# A nanobody on the surface of a bacterial nitroreductase

The surface this nanobody covered was a patchwork of helices, short stretches of strand and the loops between them, with oily side chains lying among polar and charged ones. It belonged to a nitroreductase from the Terrabacteria group. The structures and outcomes I'll describe all came from computation, so take them as plausible estimates that no experiment has measured.

The target sequence: MSNLHERNDVDVTNRDTYDLENKAAFKKQMDMLNPPVIQEFRASDGKIGGQFTGHDILLLHTIGAKSQQPRINPVGYVPYGDAILIIASKGGAPTNPDWYYNILAHPEVELEVGTERFKAHARITEGEERDRLFAIFTNKEPGMGEYQTHTTRLLPVIVLTRI

The starting nanobody: EVQLLESGGGEVQPGGSLRLSCAASGFTFSGYSMHWYRQAPGKQREWVSTILSSGSTYYAESVKGRFTISRDNAKNTLYLQMSSLRAEDTAVYYCARFNYIIPPRPVWGQGTLVTVKP

Modelled complex:
Amino acid sequence: MSNLHERNDVDVTNRDTYDLENKAAFKKQMDMLNPPVIQEFRASDGKIGGQFTGHDILLLHTIGAKSQQPRINPVGYVPYGDAILIIASKGGAPTNPDWYYNILAHPEVELEVGTERFKAHARITEGEERDRLFAIFTNKEPGMGEYQTHTTRLLPVIVLTRI
Amino acid sequence: EVQLLESGGGEVQPGGSLRLSCAASGFTFSGYSMHWYRQAPGKQREWVSTILSSGSTYYAESVKGRFTISRDNAKNTLYLQMSSLRAEDTAVYYCARFNYIIPPRPVWGQGTLVTVKP
């Protein structure tokens, strides 16, 4: 049998697709990485520095679809009039982030934006509306367009409206 | 252009040591969390270690106590000191700048091969 695993050329552009098959390791990694971001968000009045400088981040509070436990996820957003846009991108992975399914099950969520904390309704968009809002998001965050190129999954665009 | 260039891979005997380096360019290195991953032949890529911009470190259970991640922000370089190497540590090792919260997307190095001889 040939040992093709030792080829000289390494495909660095397709590495993200392998994280799907190791879901437990990915979740464990996110459980380690998210709490420091949340802590800095709160200490900085929502103005996280470092790798997040120049990006708008909110804290999304959901109820776990299966566990019924509260969950908090830092998520990049784009303002859209009185509403807020977020995208269930998971870095371009083939599957949606867990919080997407939490929103499907419990669309009334809570947001921390800057120093404010408030309830909001999450509406998942489809078709032409989704495509239009995706373009608005990527105009501010062009890297999100790159995420879409790494997956056949149409990245969901969610409209968050204060209630 | 963001680039990550690994070096330091090679062949070692069981119980040996290697130090991997990852030279970073094209971004403010000190502001980012940095990671090591590895991919053994025929297996999925797995997480090895993480160092935050704060300097806090984390390790996969399989390498805890044997591997040490570190960074030199003045040299824009990430390190992985590997000791007590075992056959199951044989893999291509990748450094990465990575998060799923916001763009920019994850950036990976080209990889460096570590072979622990049987």
């Amino acid at each position: 049998m040939s040992n093709l695993h030792e080829r000289n050329d390494v495909d660095v552009t397709n590495r993200d697709t392998y994280d799907l098959e190791n879901k437990a390791a990915f979740k464990k990694q996110m459980d380690m990485l998210n709490p420091p971001v949340i802590q800095e968000f709160r200490a900085s009045d929502g103005k996280i520095g470092g790798q997040f400088t120049g990006h708008d981040i909110l804290l999304l509070h959901t109820i776990g679809a299966k566990s019924q436990q509260p969950r908090i996820n830092p998520v990049g957003y784009v303002p859209y009039g009185d509403a807020i846009l977020i995208i269930a991108s998971k870095g371009g992975a083939p599957t949606n982030p867990d919080w997407y399914y939490n929103i499907l099950a419990h669309p009334e969520v809570e947001l921390e934006v800057g120093t404010e904390r408030f309830k909001a309704h999450a509406r998942i968009t489809e078709g032409e509306e989704r495509d239009r809002l995706f373009a608005i998001f990527t105009n501010k965050e062009p890297g999100m367009g790159e995420y879409q190129t790494h997956t056949t999954r149409l990245l969901p665009v969610i409209v968050l409206t204060r209630i | 252009e963001v680039q990550l260039l690994e070096s330091g891979g090679g062949e070692v005997q069981p119980g040996g040591s290697l130090r991997l380096s990852c030279a970073a360019s094209g971004f403010t290195f000190s502001g980012y969390s940095m990671h090591w991953y590895r991919q053994a032949p025929g297996k999925q890529r797995e997480w090895v270690s993480t160092i935050l911009s704060s300097g806090s470190t984390y390790y996969a259970e399989s390498v805890k106590g044997r591997f040490t991640i570190s960074r030199d922000n003045a040299k824009n370089t990430l390190y992985l000191q590997m000791s007590s190497l075992r056959a199951e540590d044989t893999a291509v090792y990748y450094c990465a700048r990575f998060n799923y919260i916001i763009p920019p997307r994850p950036v990976w190095g080209q990889g460096t091969l570590v072979t622990v001889k049987p």

I'll number residues sequentially along each chain, without an antibody numbering scheme. In each round, one or more swaps were made in the parent sequence, meaning the best design up to that point, and the variant was compared with it.

## The CDR3 and CDR1 loops

Round 1 combined P103D+R105D in CDR3, and the pair was predicted to destabilize the complex. In the parent sequence, P103 had rested against the target's G143 and Y147, and R105 against its E146, Y147 and H150. The variant could not be placed reliably, so we have no new contacts to read. Bringing two carboxylates toward the target's acidic E146 may have been unfavorable, but neither swap could be blamed alone.

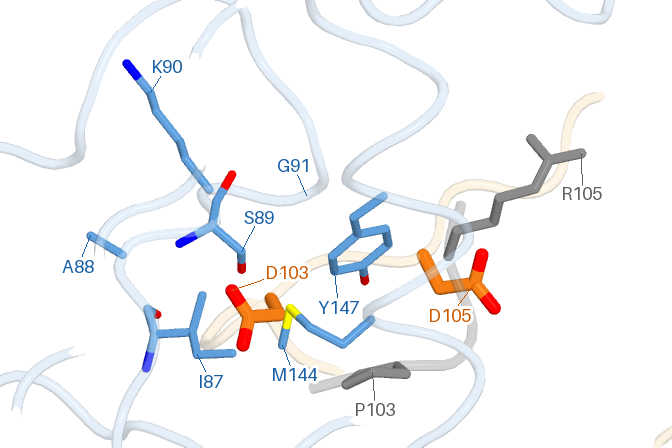
P103D+R105D laid onto the parent's pose near the target's K90, M144 and Y147, with old side chains in gray, new ones in orange and target residues in blue. The close-ups each come from a single predicted structure, whose polar contacts are dashed; the discussion ignores those that don't recur across predictions.

Round 2 made G31D+S33T in CDR1, and the modelled interface improved. The binder's D31 kept the backbone hydrogen bond that glycine had made with the target's Q51 and added contact with neighboring G50. Its T33 hydrogen-bonded to Q51, which serine had only grazed. The nanobody also shifted, bringing its Y58 onto the target's L33 and taking its F98 off the target's Q29. A better hold on the Q51 loop was a plausible reason, though the credit could not be divided. Both swaps were carried forward.

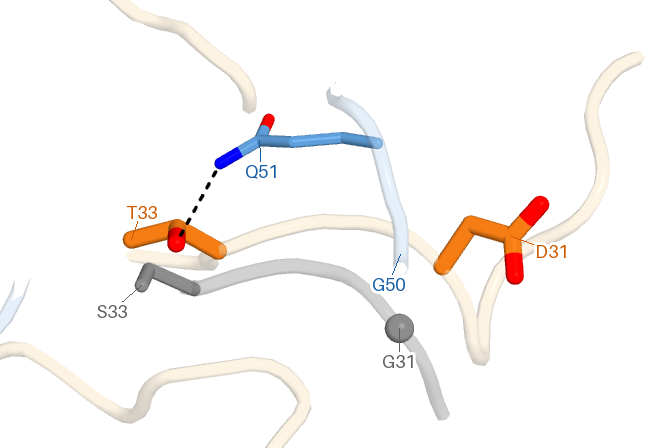
G31D+S33T beside the target's G50 and Q51.

With V107D in round 3, the nanobody was expected to be a weaker binder. This CDR3 valine had made no consistent contact with the target, and the variant had no dependable pose, so contacts did not explain the result. Perhaps the valine supported the loop in a way a charged residue could not.

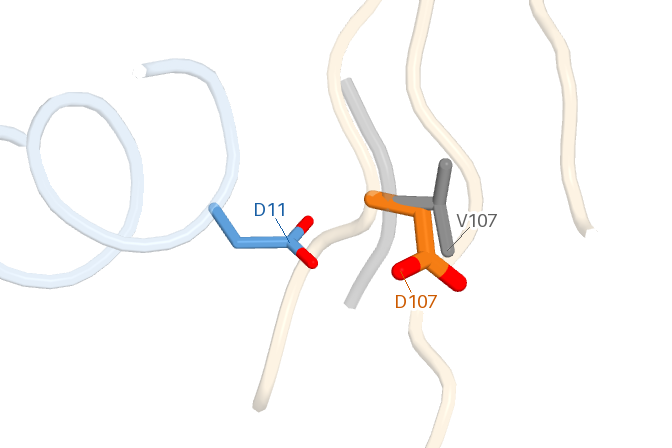
V107D laid onto the parent's pose, with the target's D11.

Round 4, T33D in CDR1, left the modelled interface about as good as before. Aspartate hydrogen-bonded to the target's Q51, as threonine had. A glutamine amide can partner either a hydroxyl or a carboxylate, which may explain the tolerance. The parent sequence kept T33.

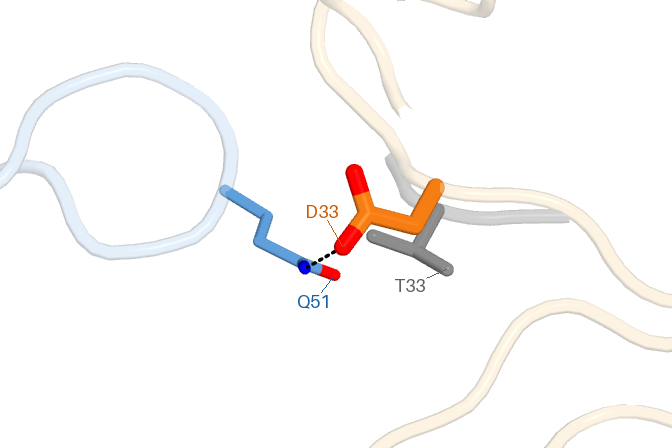
T33D next to the target's Q51.

## From CDR2 to the middle of CDR3

In round 5, Y59T in CDR2 was predicted to leave the stability of the complex essentially unchanged. Both side chains merely brushed the target's M32, suggesting that the ring had contributed little. Elsewhere, the binder's Y100 picked up contact with the target's Y18, to no evident benefit. The swap was not retained.

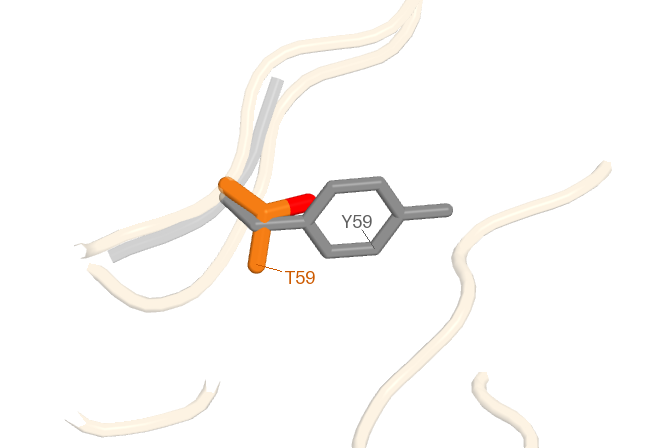
Y59T, with no target residue near enough to be drawn.

Round 6 introduced P104L in CDR3, a swap predicted to stabilize the complex. Leucine made a backbone hydrogen bond to the target's Y147 just as proline had, so the differences lay around it. The binder's N99 gained contact with the target's F52 and a backbone hydrogen bond to Y147, and its I102 reached the target's I57. Meanwhile, its Y37 lost a hydrogen bond to the target's Q29, and its R105 came off Y147. Removing the proline ring may have let the loop settle more closely. L104 joined the parent sequence.

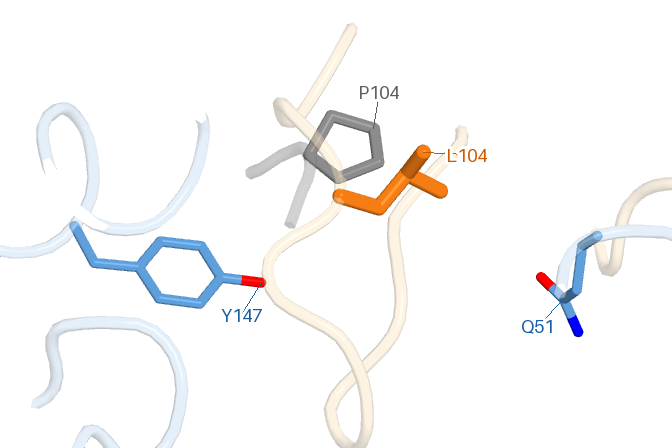
P104L with the target's Q51 and Y147.

After I101F in round 7, the nanobody was expected to be neither a stronger nor a weaker binder. This CDR3 isoleucine had occupied a hydrophobic pocket formed by the target's V37, F52, I57, P74 and V75. Phenylalanine gave up I57 and V75 but reached the target's M30, L33 and N34, while the backbone hydrogen bond with its G76 held. The binder's Y37 also regained its bond to Q29. It looked like an even trade, and I101 stayed.

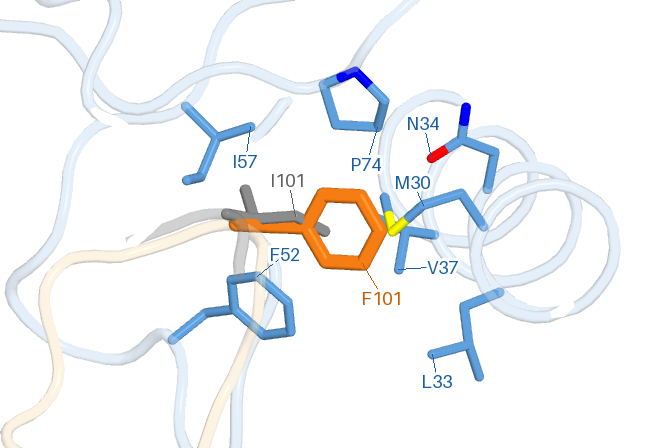
I101F among the target's M30, L33, N34, V37, F52, I57 and P74.

Round 8 tried P103L, and the modelled interface deteriorated. Proline had nestled against the target's E141, G143, M144 and Y147. Leucine lost G143 and extended to the target's F137, and the pose moved. The binder's I101 slipped off the target's V75, and its I102 lost a backbone hydrogen bond to Y147. This spot seemed to suit a compact, rigid residue, and proline remained.

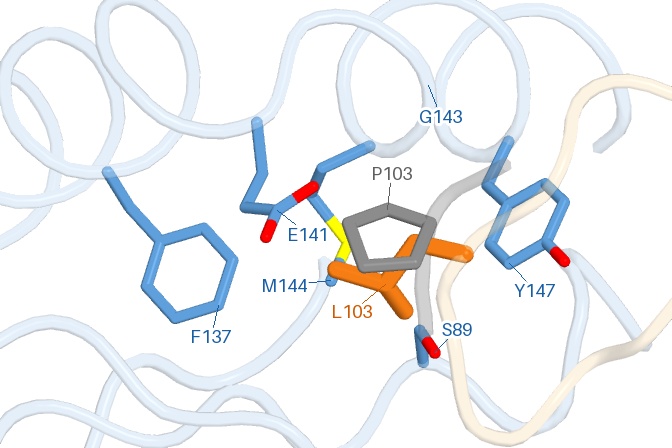
P103L against the target's F137, E141, G143, M144 and Y147.

## Between the target's Q51 loop and Y147 helix

The swap in round 9 was N99S, in CDR3, and it gave what was expected to be a stronger binder. Asparagine had hydrogen-bonded to the target's Q51 and leaned on its F52. Serine did neither, keeping only the backbone hydrogen bond to the target's Y147, while the binder's Y100 gained contact with the target's K90. Notice that a residue could touch less and still be favored, possibly because a smaller side chain left its neighbors room. S99 was carried forward.

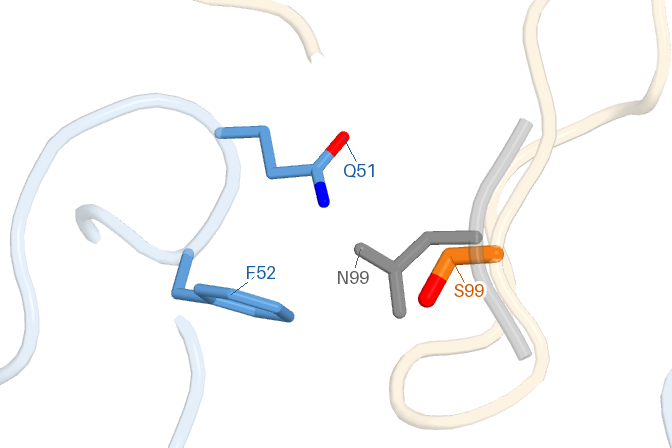
N99S beside the target's Q51 and F52.

I102T, in round 10, was predicted to destabilize the complex severely. Yet threonine touched the same target residues as isoleucine, F52, H55 and I57, and kept the backbone hydrogen bond to Y147. The contacts alone therefore offered no explanation. Chemistry suggested one: threonine supplied less nonpolar surface and put a hydroxyl in a largely hydrophobic site, where shedding its water would be costly. The parent sequence kept I102.

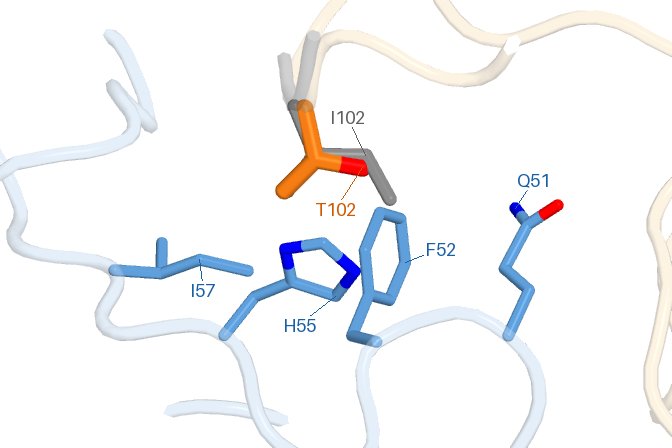
I102T with the target's Q51, F52, H55 and I57.

Round 11 paired P103L+L104Y, and the modelled interface deteriorated sharply. The binder's L103 reached the target's F137 but lost G143 and Y147. Its Y104 hydrogen-bonded to the target's Q51, replacing the backbone bond to Y147. Next door, the binder's I102 lost the target's H55 and I57, suggesting that this whole stretch of CDR3 had been unseated. P103L had already been unfavorable alone, so tyrosine's share was unclear. Neither swap was kept.

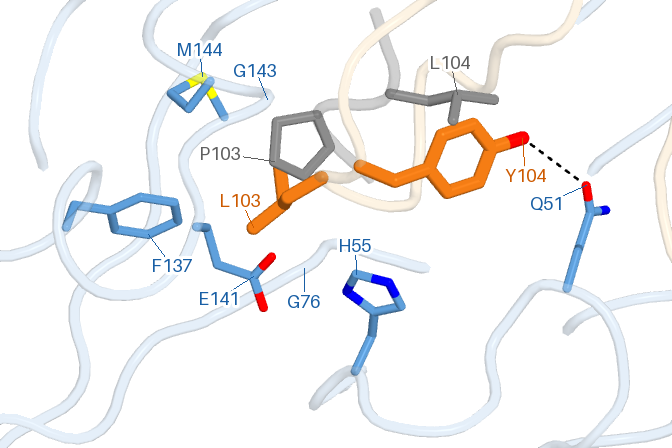
P103L+L104Y amid the target's Q51, H55, F137, E141, G143 and M144.

## Aromatic residues around the interface

In round 12, Y58I in CDR2 produced a nanobody expected to be a weaker binder. Isoleucine lay on the target's M32 and L33, as tyrosine had, and the binder's framework R45 even gained contact with the target's D16. The contacts left the reason open, although a broad ring may have covered this helix face better than a short, branched chain. Tyrosine stayed.

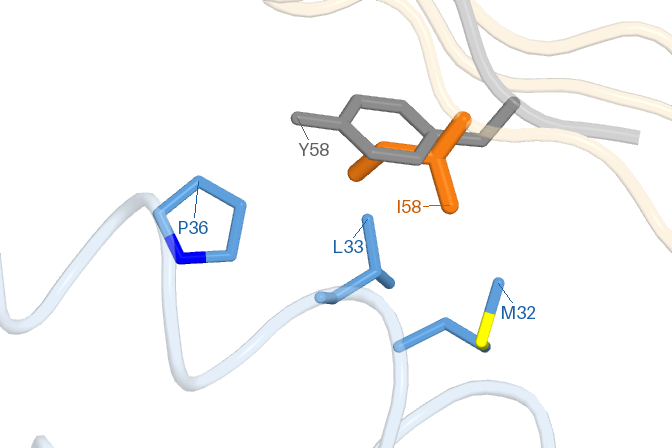
Y58I alongside the target's M32, L33 and P36.

Round 13 made Y32T in CDR1, which was predicted to destabilize the complex greatly. Tyrosine had lain against the target's Q51, whereas threonine hardly reached it. A salt bridge between the binder's R105 and the target's E146 also disappeared. The ring may have both covered Q51 and helped to position CDR3, and it remained in the parent sequence.

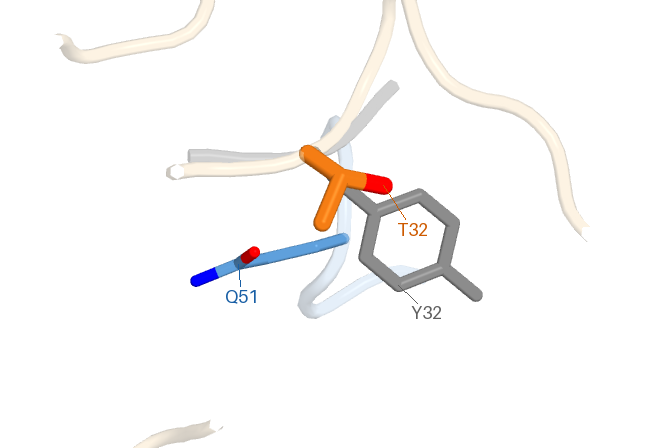
Y32T next to the target's Q51.

With F98L in round 14, the modelled interface improved. Neither phenylalanine nor leucine held a lasting contact with the target from this position near the start of CDR3, so direct contacts could not account for the gain. Leucine may simply have fitted the base of the loop better. L98 entered the parent sequence.

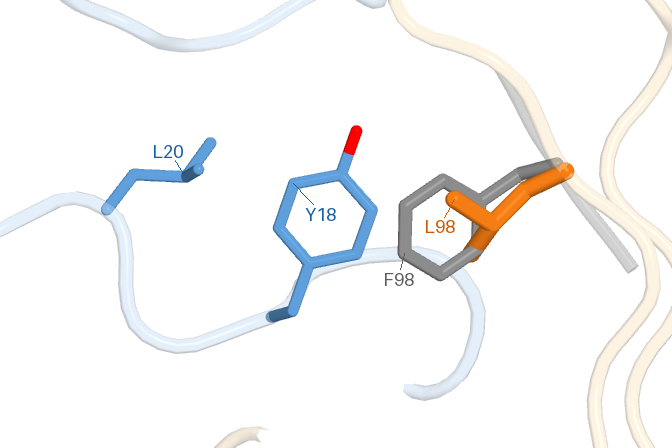
F98L with the target's Y18 and L20.

## The tip of CDR3

Round 15 repeated P103L, now alongside S99 and L98, and this variant was expected to be a far weaker binder. Leucine again exchanged the target's G143 for F137 while keeping E141, M144 and Y147. This time no contacts were lost elsewhere, so the displacement in round 8 was probably not the whole story. Proline's restraint on the backbone, or its close fit against G143, could explain both results. P103 was retained.

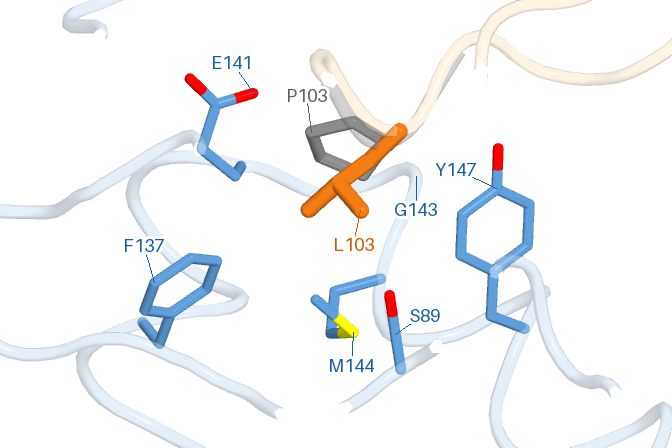
P103L near the target's S89, F137, E141, G143, M144 and Y147.

In round 16, I101M was predicted to destabilize the complex. Methionine kept the target's V37, F52 and P74 and the backbone bond with G76, but traded I57 for N34. Phenylalanine had also left I57 without a penalty, so that loss alone was an unlikely cause. A flexible methionine may have cost more to hold still, without the ring's wider coverage in return. Isoleucine stayed.

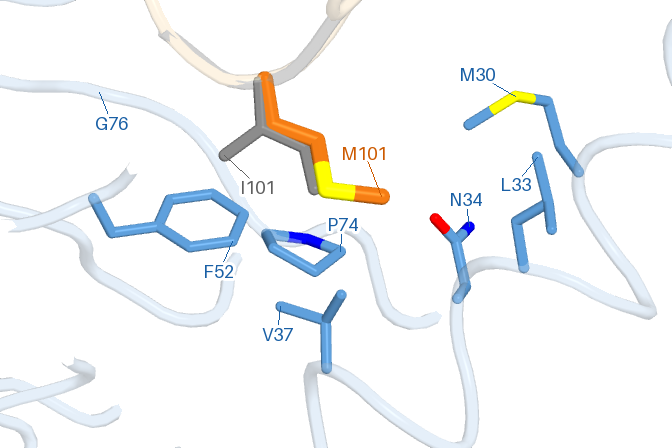
I101M among the target's M30, L33, N34, V37, F52, P74 and G76.

## The whole interface

The best design of the series came from round 14 and carried G31D+S33T+F98L+N99S+P104L. It was expected to be a far stronger binder than the starting nanobody, and its interface was modelled with confidence.

Its sequence: EVQLLESGGGEVQPGGSLRLSCAASGFTFSDYTMHWYRQAPGKQREWVSTILSSGSTYYAESVKGRFTISRDNAKNTLYLQMSSLRAEDTAVYYCARLSYIIPLRPVWGQGTLVTVKP

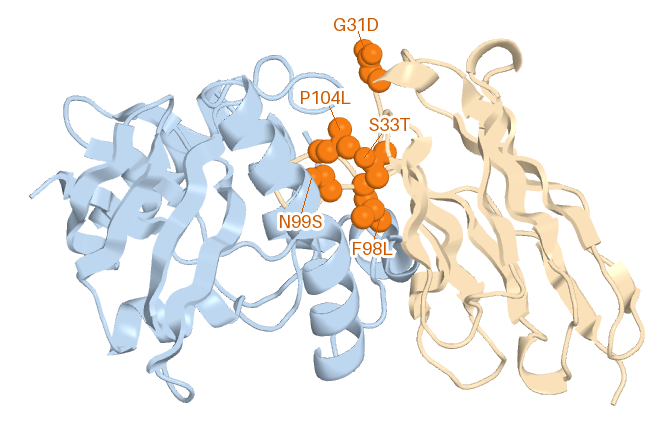
The final complex, with the target in pale blue, the binder in pale orange and the side chains changed by G31D+S33T+F98L+N99S+P104L as orange spheres.

So what did this target want from a binder? At the center, the predictions favored a hydrophobic CDR3 tip. That meant isoleucine or phenylalanine at binder position 101 for the pocket around the target's V37, F52 and P74, isoleucine at 102 against its F52, H55 and I57, and proline at 103 against the helix bearing G143 and Y147. Around that tip they preferred leucine at 98 and 104 and a small serine at 99, probably for the shape these gave a loop anchored by backbone hydrogen bonds to the target's G76 and Y147.

On the flanks, they favored tyrosine at binder position 32, against the target's Q51, and at 58, over its M32 and L33. The binder's D31 and T33 were favored as a pair on the Q51 loop, with aspartate an equally acceptable hydrogen-bonding partner at 33. Its W47 and Y100 also lay in the interface but were never varied.

The predictions argued against shrinking the binder's Y32 or Y58, and against methionine at 101, a polar threonine at 102 or leucine at 103. They also disfavored aspartate late in CDR3, whether at 107 alone or at 103 and 105 together.